# Sequential edits to a nanobody against a polyhydroxyalkanoic acid system protein

The target is a polyhydroxyalkanoic acid system protein from a Planctomycetota bacterium. The structures here are modelled, and the effects on binding are estimated from them; neither has been tested by experiment.

Target, numbered sequentially from 1: MAKVPLDGLRIEVPHAASSAEVAGRLEAFAQDMAQNKFREWGVSIVRHGETHLQLAGRRDGTHFDAEVRAEDRRAVVSLTGSIELSRLKLTLAGGVQGVRRRVEDELAATLREHLA

Starting nanobody, also numbered sequentially from 1: QVQLQESGGGLVQAGGSLRLSCAASGSTSRINLMGWYRQAPGKQRELVAHSTSSGLAAYADSVKGRFTISRDNAKNTVYLQMNSLKPEDTAVYYCNAENLLKVLTPEEYWGQGTQVTVSS

Co-folded model of the target and the binder:
Amino acid sequence: MAKVPLDGLRIEVPHAASSAEVAGRLEAFAQDMAQNKFREWGVSIVRHGETHLQLAGRRDGTHFDAEVRAEDRRAVVSLTGSIELSRLKLTLAGGVQGVRRRVEDELAATLREHLA
Amino acid sequence: QVQLQESGGGLVQAGGSLRLSCAASGSTSRINLMGWYRQAPGKQRELVAHSTSSGLAAYADSVKGRFTISRDNAKNTVYLQMNSLKPEDTAVYYCNAENLLKVLTPEEYWGQGTQVTVSS
Repeated sequence: MAKVPLDGLRIEVPHAASSAEVAGRLEAFAQDMAQNKFREWGVSIVRHGETHLQLAGRRDGTHFDAEVRAEDRRAVVSLTGSIELSRLKLTLAGGVQGVRRRVEDELAATLREHLA
Repeated sequence: QVQLQESGGGLVQAGGSLRLSCAASGSTSRINLMGWYRQAPGKQRELVAHSTSSGLAAYADSVKGRFTISRDNAKNTVYLQMNSLKPEDTAVYYCNAENLLKVLTPEEYWGQGTQVTVSS
């Protein structure tokens, strides 16, 4: 097995609503994901004030922590943690940088669809 | 939804060859990893070979030099050429397809399997 660090990954996605509304939308979305697709991850979700979320989850050798901030014109997600995958999959995904890019692209695409 | 259909299995004598095919249909535009696993009775399913849409391939050590994976991306089909077959290659062979871009929310599909039996 190999590990790919998530530290330093940061995603920014624009929005046109109020920061409080965006944070509420993202919290509801995170709660839905935690109960369905990410059920086995034991995701914790903590809201700080009106515009800030903290998420954490773990499954097997993979774990993450995410800070989500709904700013005036954008939502910002900052990640830490690591992904565990087989060396075969690591190679086929394009190595550490390939996996990190796929995580960024997947999160950005998901956020853009949800905040549109 | 993606559906996978295997073909080409059967009974063959040791030292012989078979070619497996797996065609993907449905919403296949995001499938970029296809390959083969096998499961013998009483054993865990194990990887045999994978190939990306860009042509990168990887093999289990037990089949290197004897098996070759190839893809036809236009037909969303993967092939497994199995040469120098041994009785220990006897198993149900399952096609697998994945979207490697979905690291956080894995997306994978499985076929129903095709029996390969190698007699001594």

## 1. Trial 1: Thr105Val

Thr105Val is predicted to render the binder neither more nor less potent at binding the target. Residue 105 lies in CDR3. The starting design has no reliably placed binding mode, so the old threonine's contacts are unknown. In the variant's model, Val105 rests against the target's Lys37 and Phe38, and its backbone hydrogen-bonds to Glu106. Without a trustworthy "before", the contacts cannot explain the tie. The starting design remains the running best, with Thr105.

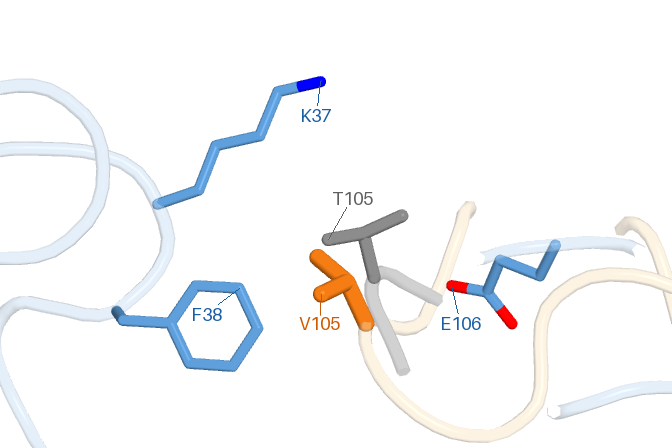
Close-up of Thr105Val, with the old side chain in gray, the new one in orange, and the target's Lys37, Phe38 and Glu106 in blue. These views use one predicted model apiece and draw its polar contacts as dashes; the text follows the consensus of the predictions, so the two can differ.

## 2. Trial 2: Leu100Trp

What happens to predicted binding with Leu100Trp is that it goes up. This CDR3 position also lacks a dependable starting picture. In the new model, Trp100 lies against the target's Leu85, Lys89 and Ala93. A plausible reason is size: the broad aromatic side chain can cover both the nonpolar residues and the hydrocarbon part of the lysine. Leu100Trp is carried forward.

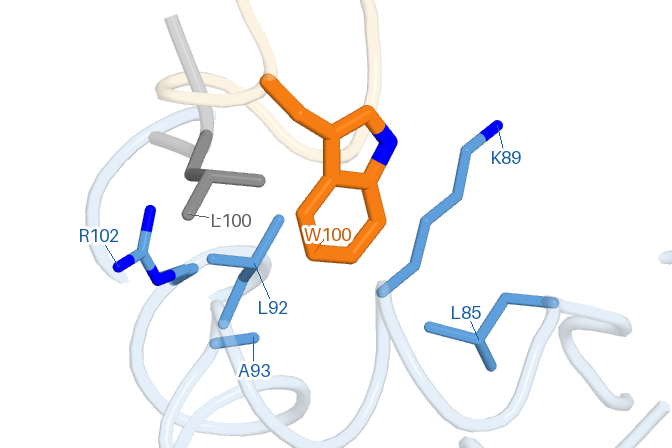
Close-up of Leu100Trp with the target's Leu85, Lys89, Leu92, Ala93 and Arg102.

## 3. Trial 3: Leu104His

On this prediction, Leu104His would make binding weaker. In the running best, Leu104 in CDR3 sits against the target's Val103, Glu106 and Leu107, while its backbone hydrogen-bonds to Glu106. With histidine, the model no longer settles on a binding mode, so no replacement contacts can be trusted. The polar ring may be a poor substitute for leucine's nonpolar contact, though this is only an inference. Leu104 stays.

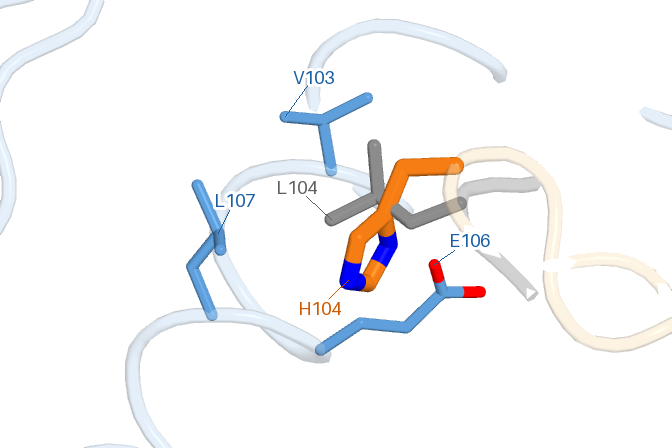
Close-up of Leu104His with the target's Val103, Glu106 and Leu107.

## 4. Trial 4: Val103Asn

In silico, the Val103Asn variant's affinity declines relative to the running best. The binder's Val103, in CDR3, lies against the target's Arg102 and makes a backbone hydrogen bond to Glu106. The asparagine variant has no dependable placement on the target. One reading is that a polar amide replaces valine's nonpolar surface without a contact that visibly repays the loss. The edit is dropped.

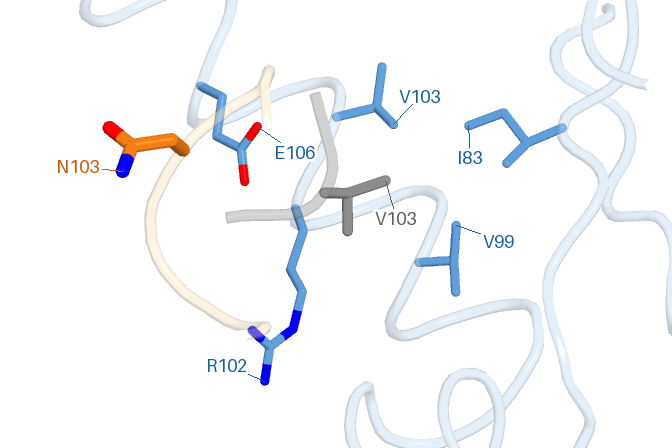
Close-up of Val103Asn, laid onto the earlier design's pose, with the target's Ile83, Val99, Arg102, Val103 and Glu106.

## 5. Trial 5: Lys102Gly

For Lys102Gly, predicted binding to the target is lower. In the running best, the binder's Lys102, in CDR3, lies against the target's Glu106. Glycine has no side chain with which to keep that contact, and the variant's binding mode is unresolved. The likely cost is the loss of a long, positively charged side chain beside a negatively charged residue. Lys102 is retained.

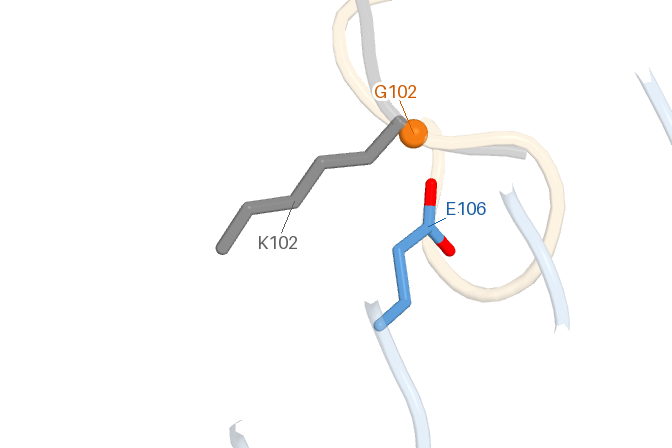
Close-up of Lys102Gly with the target's Glu106.

## 6. Trial 6: Leu104Tyr

Leu104Tyr is predicted to render the binder neither more nor less potent at binding the target. Tyr104 keeps contact with the target's Val103 and adds Phe38, but loses Glu106 and Leu107, along with the backbone hydrogen bond to Glu106. Elsewhere, the binder's His50 now meets the target's Lys89, while its Lys102 comes near Lys37, a pairing of like charges. These gains and losses may roughly cancel. The running best keeps Leu104.

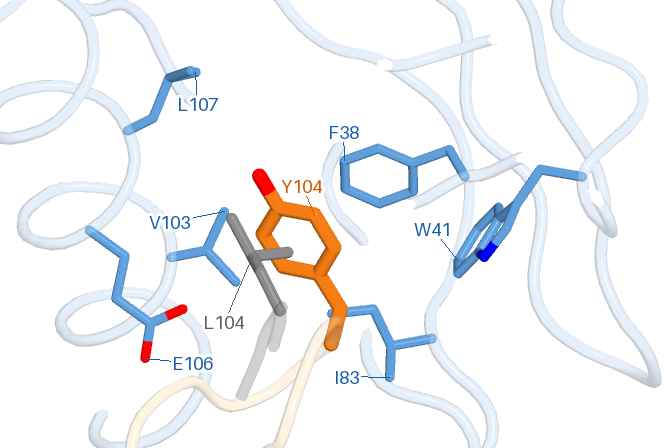
Close-up of Leu104Tyr with the target's Phe38, Trp41, Ile83, Val103, Glu106 and Leu107.

## 7. Trial 7: Leu104Thr

What happens to predicted binding with Leu104Thr is that it goes up, by a large margin. Thr104 gives up Leu107 but still touches the target's Val103 and Glu106. It keeps the backbone hydrogen bond to Glu106 and adds one from its side chain. Elsewhere, the binder's Arg45 forms a salt bridge with the target's Asp60 and His50 meets Lys89, while Trp100 loses Leu85. The inferred advantage is a small side chain that offers both a nonpolar methyl and a hydroxyl beside a charged glutamate. Leu104Thr joins Leu100Trp in the running best.

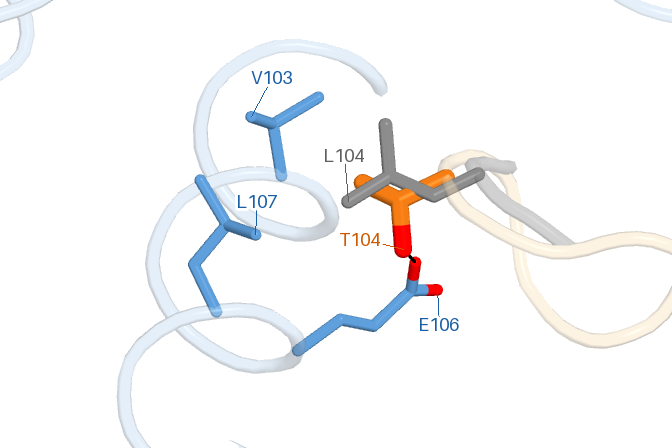
Close-up of Leu104Thr with the target's Val103, Glu106 and Leu107.

## 8. Trial 8: Thr52Pro

On this prediction, Thr52Pro would make binding much weaker. Thr52, in CDR2, only grazes the target's Leu88 and Leu92, and Pro52 only grazes Leu88. That local change looks too small to account for the drop. More is lost at a distance: Arg45 no longer pairs with the target's Asp60, and His50 leaves Lys89. Arg45 also moves away from the like-charged Arg59, and Trp100 regains Leu85. The lost salt bridge may contribute, but the contacts do not show how the proline causes it. Thr52 stays.

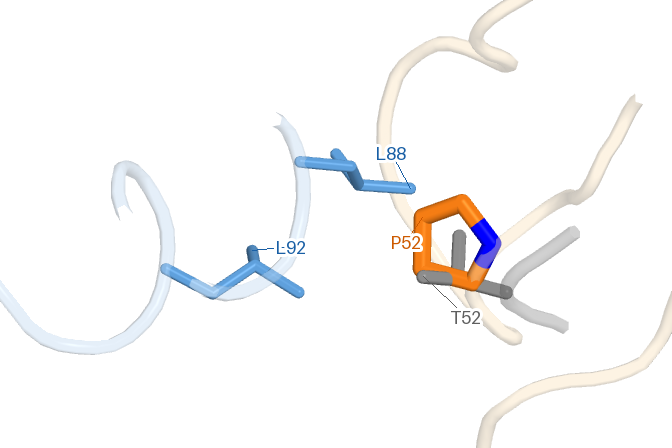
Close-up of Thr52Pro with the target's Leu88 and Leu92.

## 9. Trial 9: Ala58Phe

In silico, the Ala58Phe variant's affinity improves over the running best. Ala58, in CDR2, touches only the target's Leu88. Phe58 keeps that contact and extends to Met1, Ser86 and Arg87, although the binder's His50 loses its own contact with Leu88. Size is the probable reason: a large aromatic side chain covers a patch that alanine cannot span. Ala58Phe is carried forward.

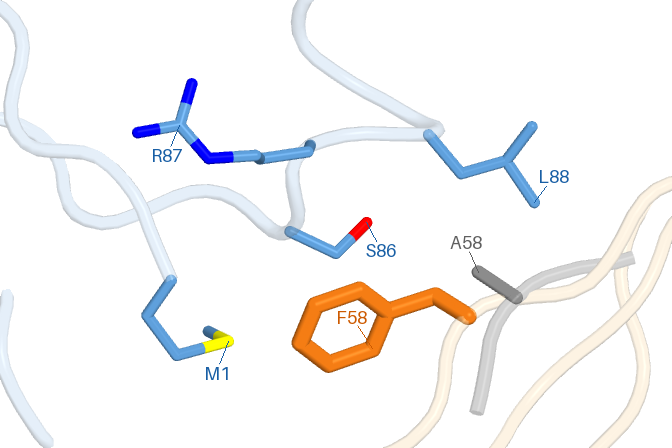
Close-up of Ala58Phe with the target's Met1, Ser86, Arg87 and Leu88.

## 10. Trial 10: Thr104His

For Thr104His, predicted binding to the target is far lower. The running best has Thr104 against the target's Val103 and Glu106, with hydrogen bonds to Glu106 from both backbone and side chain. The histidine variant yields no binding mode that can be relied on. Histidine is polar too, so polarity alone does not appear to be enough here; its larger ring may fit less well. Thr104 is kept.

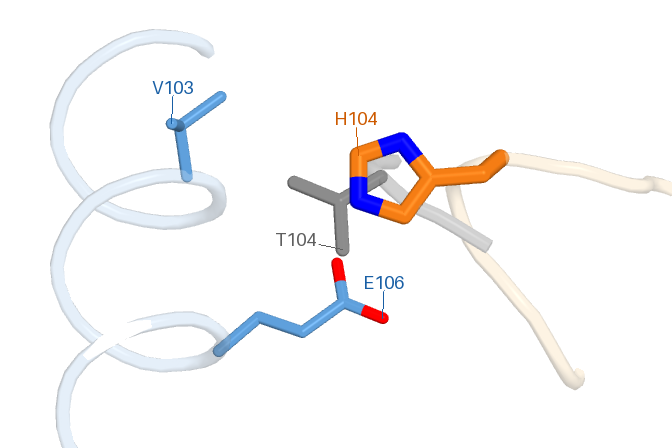
Close-up of Thr104His with the target's Val103 and Glu106.

## 11. Trial 11: Thr104Leu

Thr104Leu is predicted to render the binder far less potent at binding the target. This restores the original residue, now alongside Trp100 and Phe58. Leucine cannot make the side-chain hydrogen bond to the target's Glu106, and the variant's placement is no longer dependable. The missing hydroxyl is a reasonable explanation, and the result agrees with the gain seen when threonine first replaced leucine. The running best is unchanged.

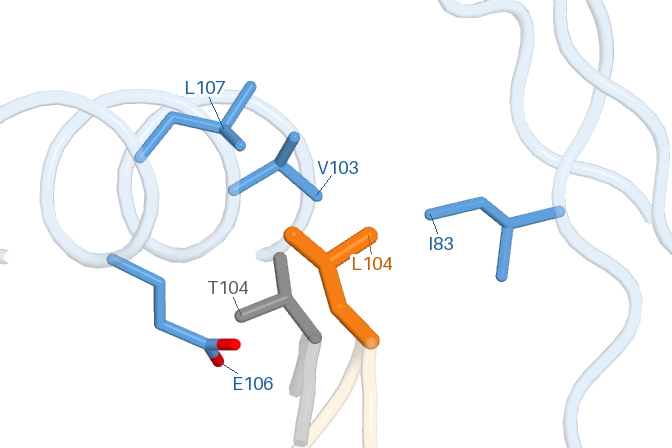
Close-up of Thr104Leu with the target's Ile83, Val103, Glu106 and Leu107.

## 12. Trial 12: Leu101Ser

What happens to predicted binding with Leu101Ser is that it goes up. Residue 101 lies in CDR3, at the margin of the interface: both leucine and serine make only marginal contact with the target's Arg102 and Glu106. No other contact change is recorded, so the contacts do not explain the gain. Leu101Ser is carried forward.

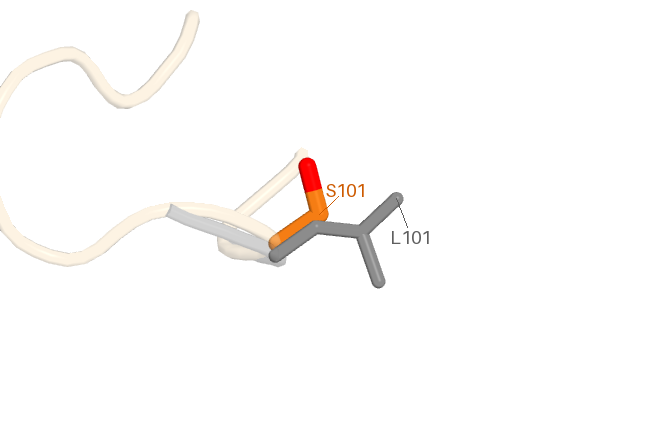
Close-up of Leu101Ser, with no target residue close enough to be drawn.

## 13. Trial 13: Phe58Arg

On this prediction, Phe58Arg would make binding weaker. Phe58 covers the target's Met1, Ser86, Arg87 and Leu88; Arg58 retains only Leu88. The binder's Leu56 gains contact with Leu88, but His50 loses Lys89. A positively charged side chain is probably a poor match for a patch that contains Arg87, and it also gives up the aromatic coverage. Phe58 stays.

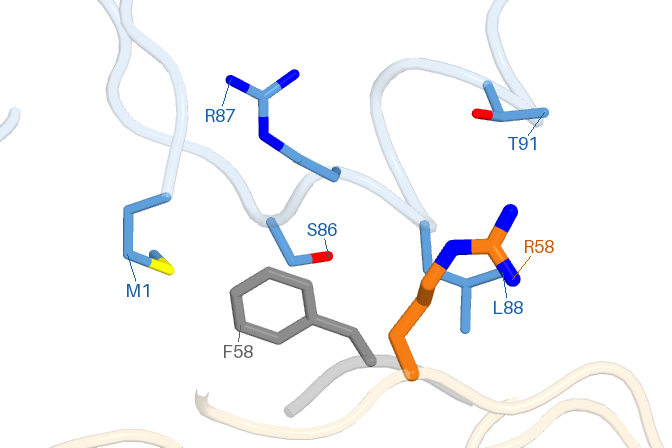
Close-up of Phe58Arg with the target's Met1, Ser86, Arg87, Leu88 and Thr91.

## 14. Trial 14: Phe58Tyr

In silico, the Phe58Tyr variant's affinity is on par with the running best. Tyr58 still covers the target's Met1, Ser86 and Arg87. It loses Leu88 but gains a side-chain hydrogen bond to the backbone of Met1. The new polar contact may offset the lost nonpolar one, with the aromatic ring preserved in either case. The running best keeps Phe58.

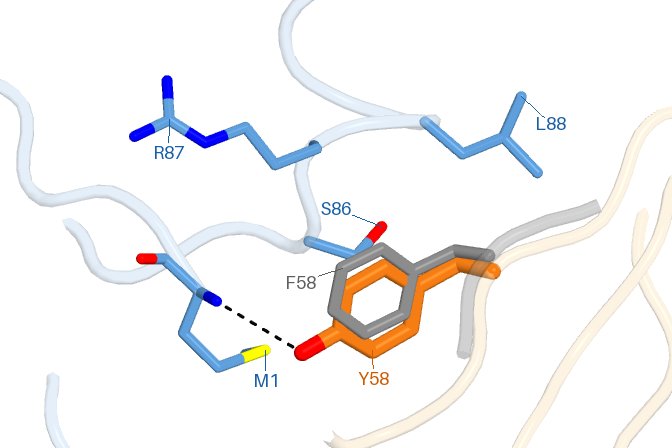
Close-up of Phe58Tyr with the target's Met1, Ser86, Arg87 and Leu88.

## 15. Trial 15: Thr104Ser

For Thr104Ser, predicted binding to the target is far lower. Serine keeps a hydroxyl but lacks threonine's methyl group. Even so, the model finds no dependable binding mode, and the contacts with the target's Val103 and Glu106 cannot be confirmed. The inference is that the methyl matters as well as the hydroxyl. Thr104 remains.

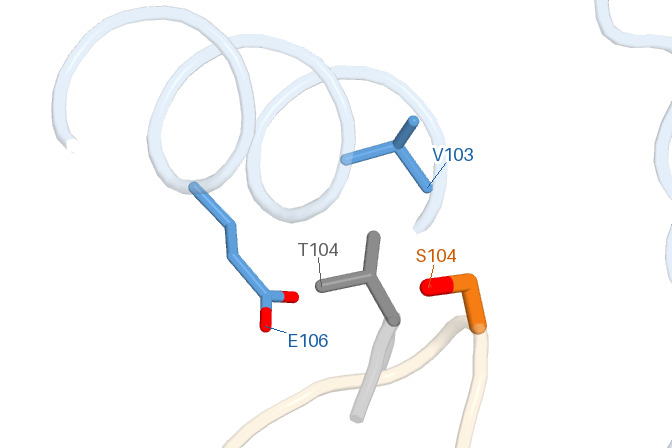
Close-up of Thr104Ser with the target's Val103 and Glu106.

## 16. Trial 16: Trp100Leu

Trp100Leu is predicted to render the binder far less potent at binding the target. Trp100 lies against the target's Lys89 and Leu92, whereas Leu100 makes only faint contact with Lys89, Leu92 and Arg102. Elsewhere, Thr104 gains Leu107 and Phe58 loses Met1. The smaller, non-aromatic side chain probably covers too little of this surface. Trp100 is kept.

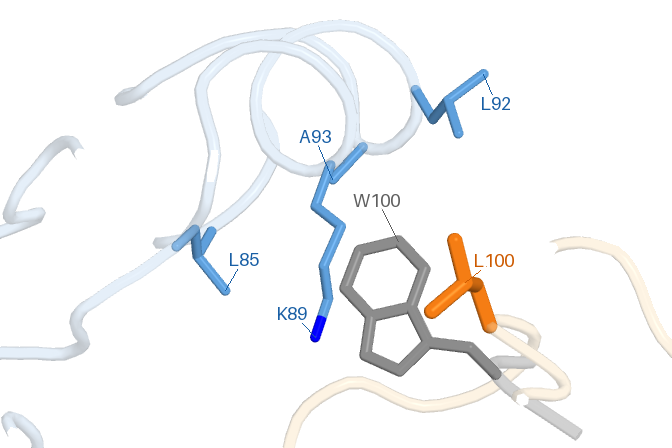
Close-up of Trp100Leu with the target's Leu85, Lys89, Leu92 and Ala93.

## 17. Trial 17: Val103Arg

What happens to predicted binding with Val103Arg is that it goes down, by a large margin. The binder's Val103 lies against the target's Arg102 and hydrogen-bonds to Glu106 through its backbone. The arginine variant has no dependable placement. Bringing a second positive charge towards Arg102 is a likely penalty, added to the loss of valine's compact nonpolar surface. Val103 stays.

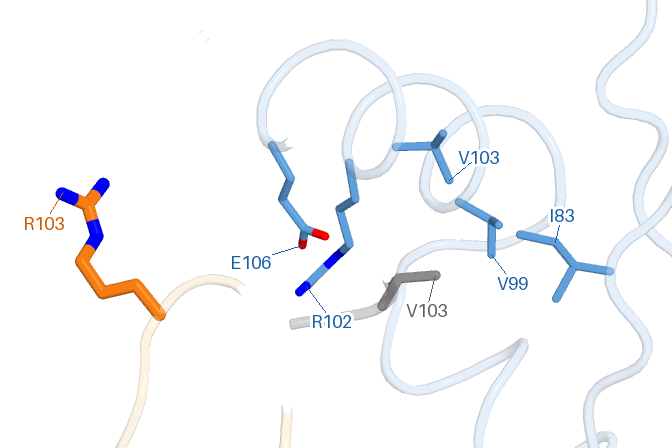
Close-up of Val103Arg, laid onto the earlier design's pose, with the target's Ile83, Val99, Arg102, Val103 and Glu106.

## The overall best design

The overall best is the design from trial 12. It combines Leu100Trp, Leu104Thr, Ala58Phe and Leu101Ser, and is predicted to bind far better than the starting nanobody.

Final nanobody: QVQLQESGGGLVQAGGSLRLSCAASGSTSRINLMGWYRQAPGKQRELVAHSTSSGLAFYADSVKGRFTISRDNAKNTVYLQMNSLKPEDTAVYYCNAENWSKVTTPEEYWGQGTQVTVSS

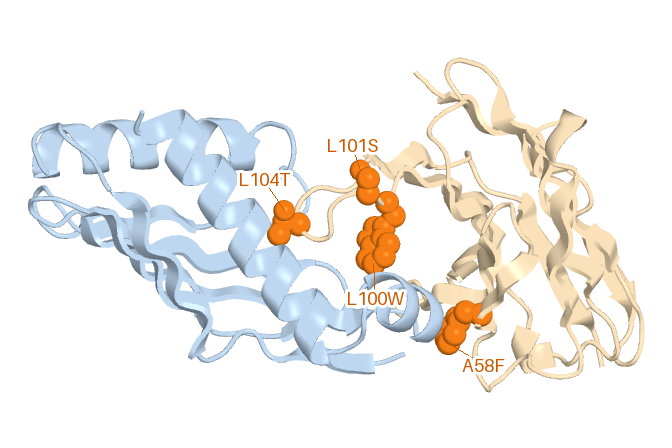
The whole final complex, with the target in pale blue, the binder in pale orange, and the side chains that differ from the start as orange spheres.

## What this target wants from a binder

The predictions favor a CDR3 that fits closely around the target's Arg102, Val103 and Glu106. Position 104 is the most exacting: threonine is preferred to leucine, histidine and serine, which suggests a need for a small side chain with both a methyl and a hydroxyl. Tyrosine there only matched leucine, and was not tried against threonine. At 103, valine is favored over asparagine and arginine, so polar or positively charged replacements are best avoided beside Arg102. At 102, lysine suits the neighboring Glu106 better than glycine does.

Two aromatic residues carry much of the remaining surface. Position 100 favors tryptophan over leucine against Lys89 and Leu92. Position 58 favors phenylalanine or tyrosine across Met1, Ser86 and Arg87, with arginine a poorer choice and alanine too small to cover the patch.

Other lessons are less certain. Serine is favored over leucine at 101 for reasons the contacts do not reveal, proline at 52 is best avoided, and valine at 105 brought no gain when tried in the starting design. The final model also pairs the binder's Arg45 with Asp60, Glu98 with Lys89, and Glu108 with Arg59. These salt bridges look worth preserving, but none of the three binder residues was itself varied, so their individual worth remains open.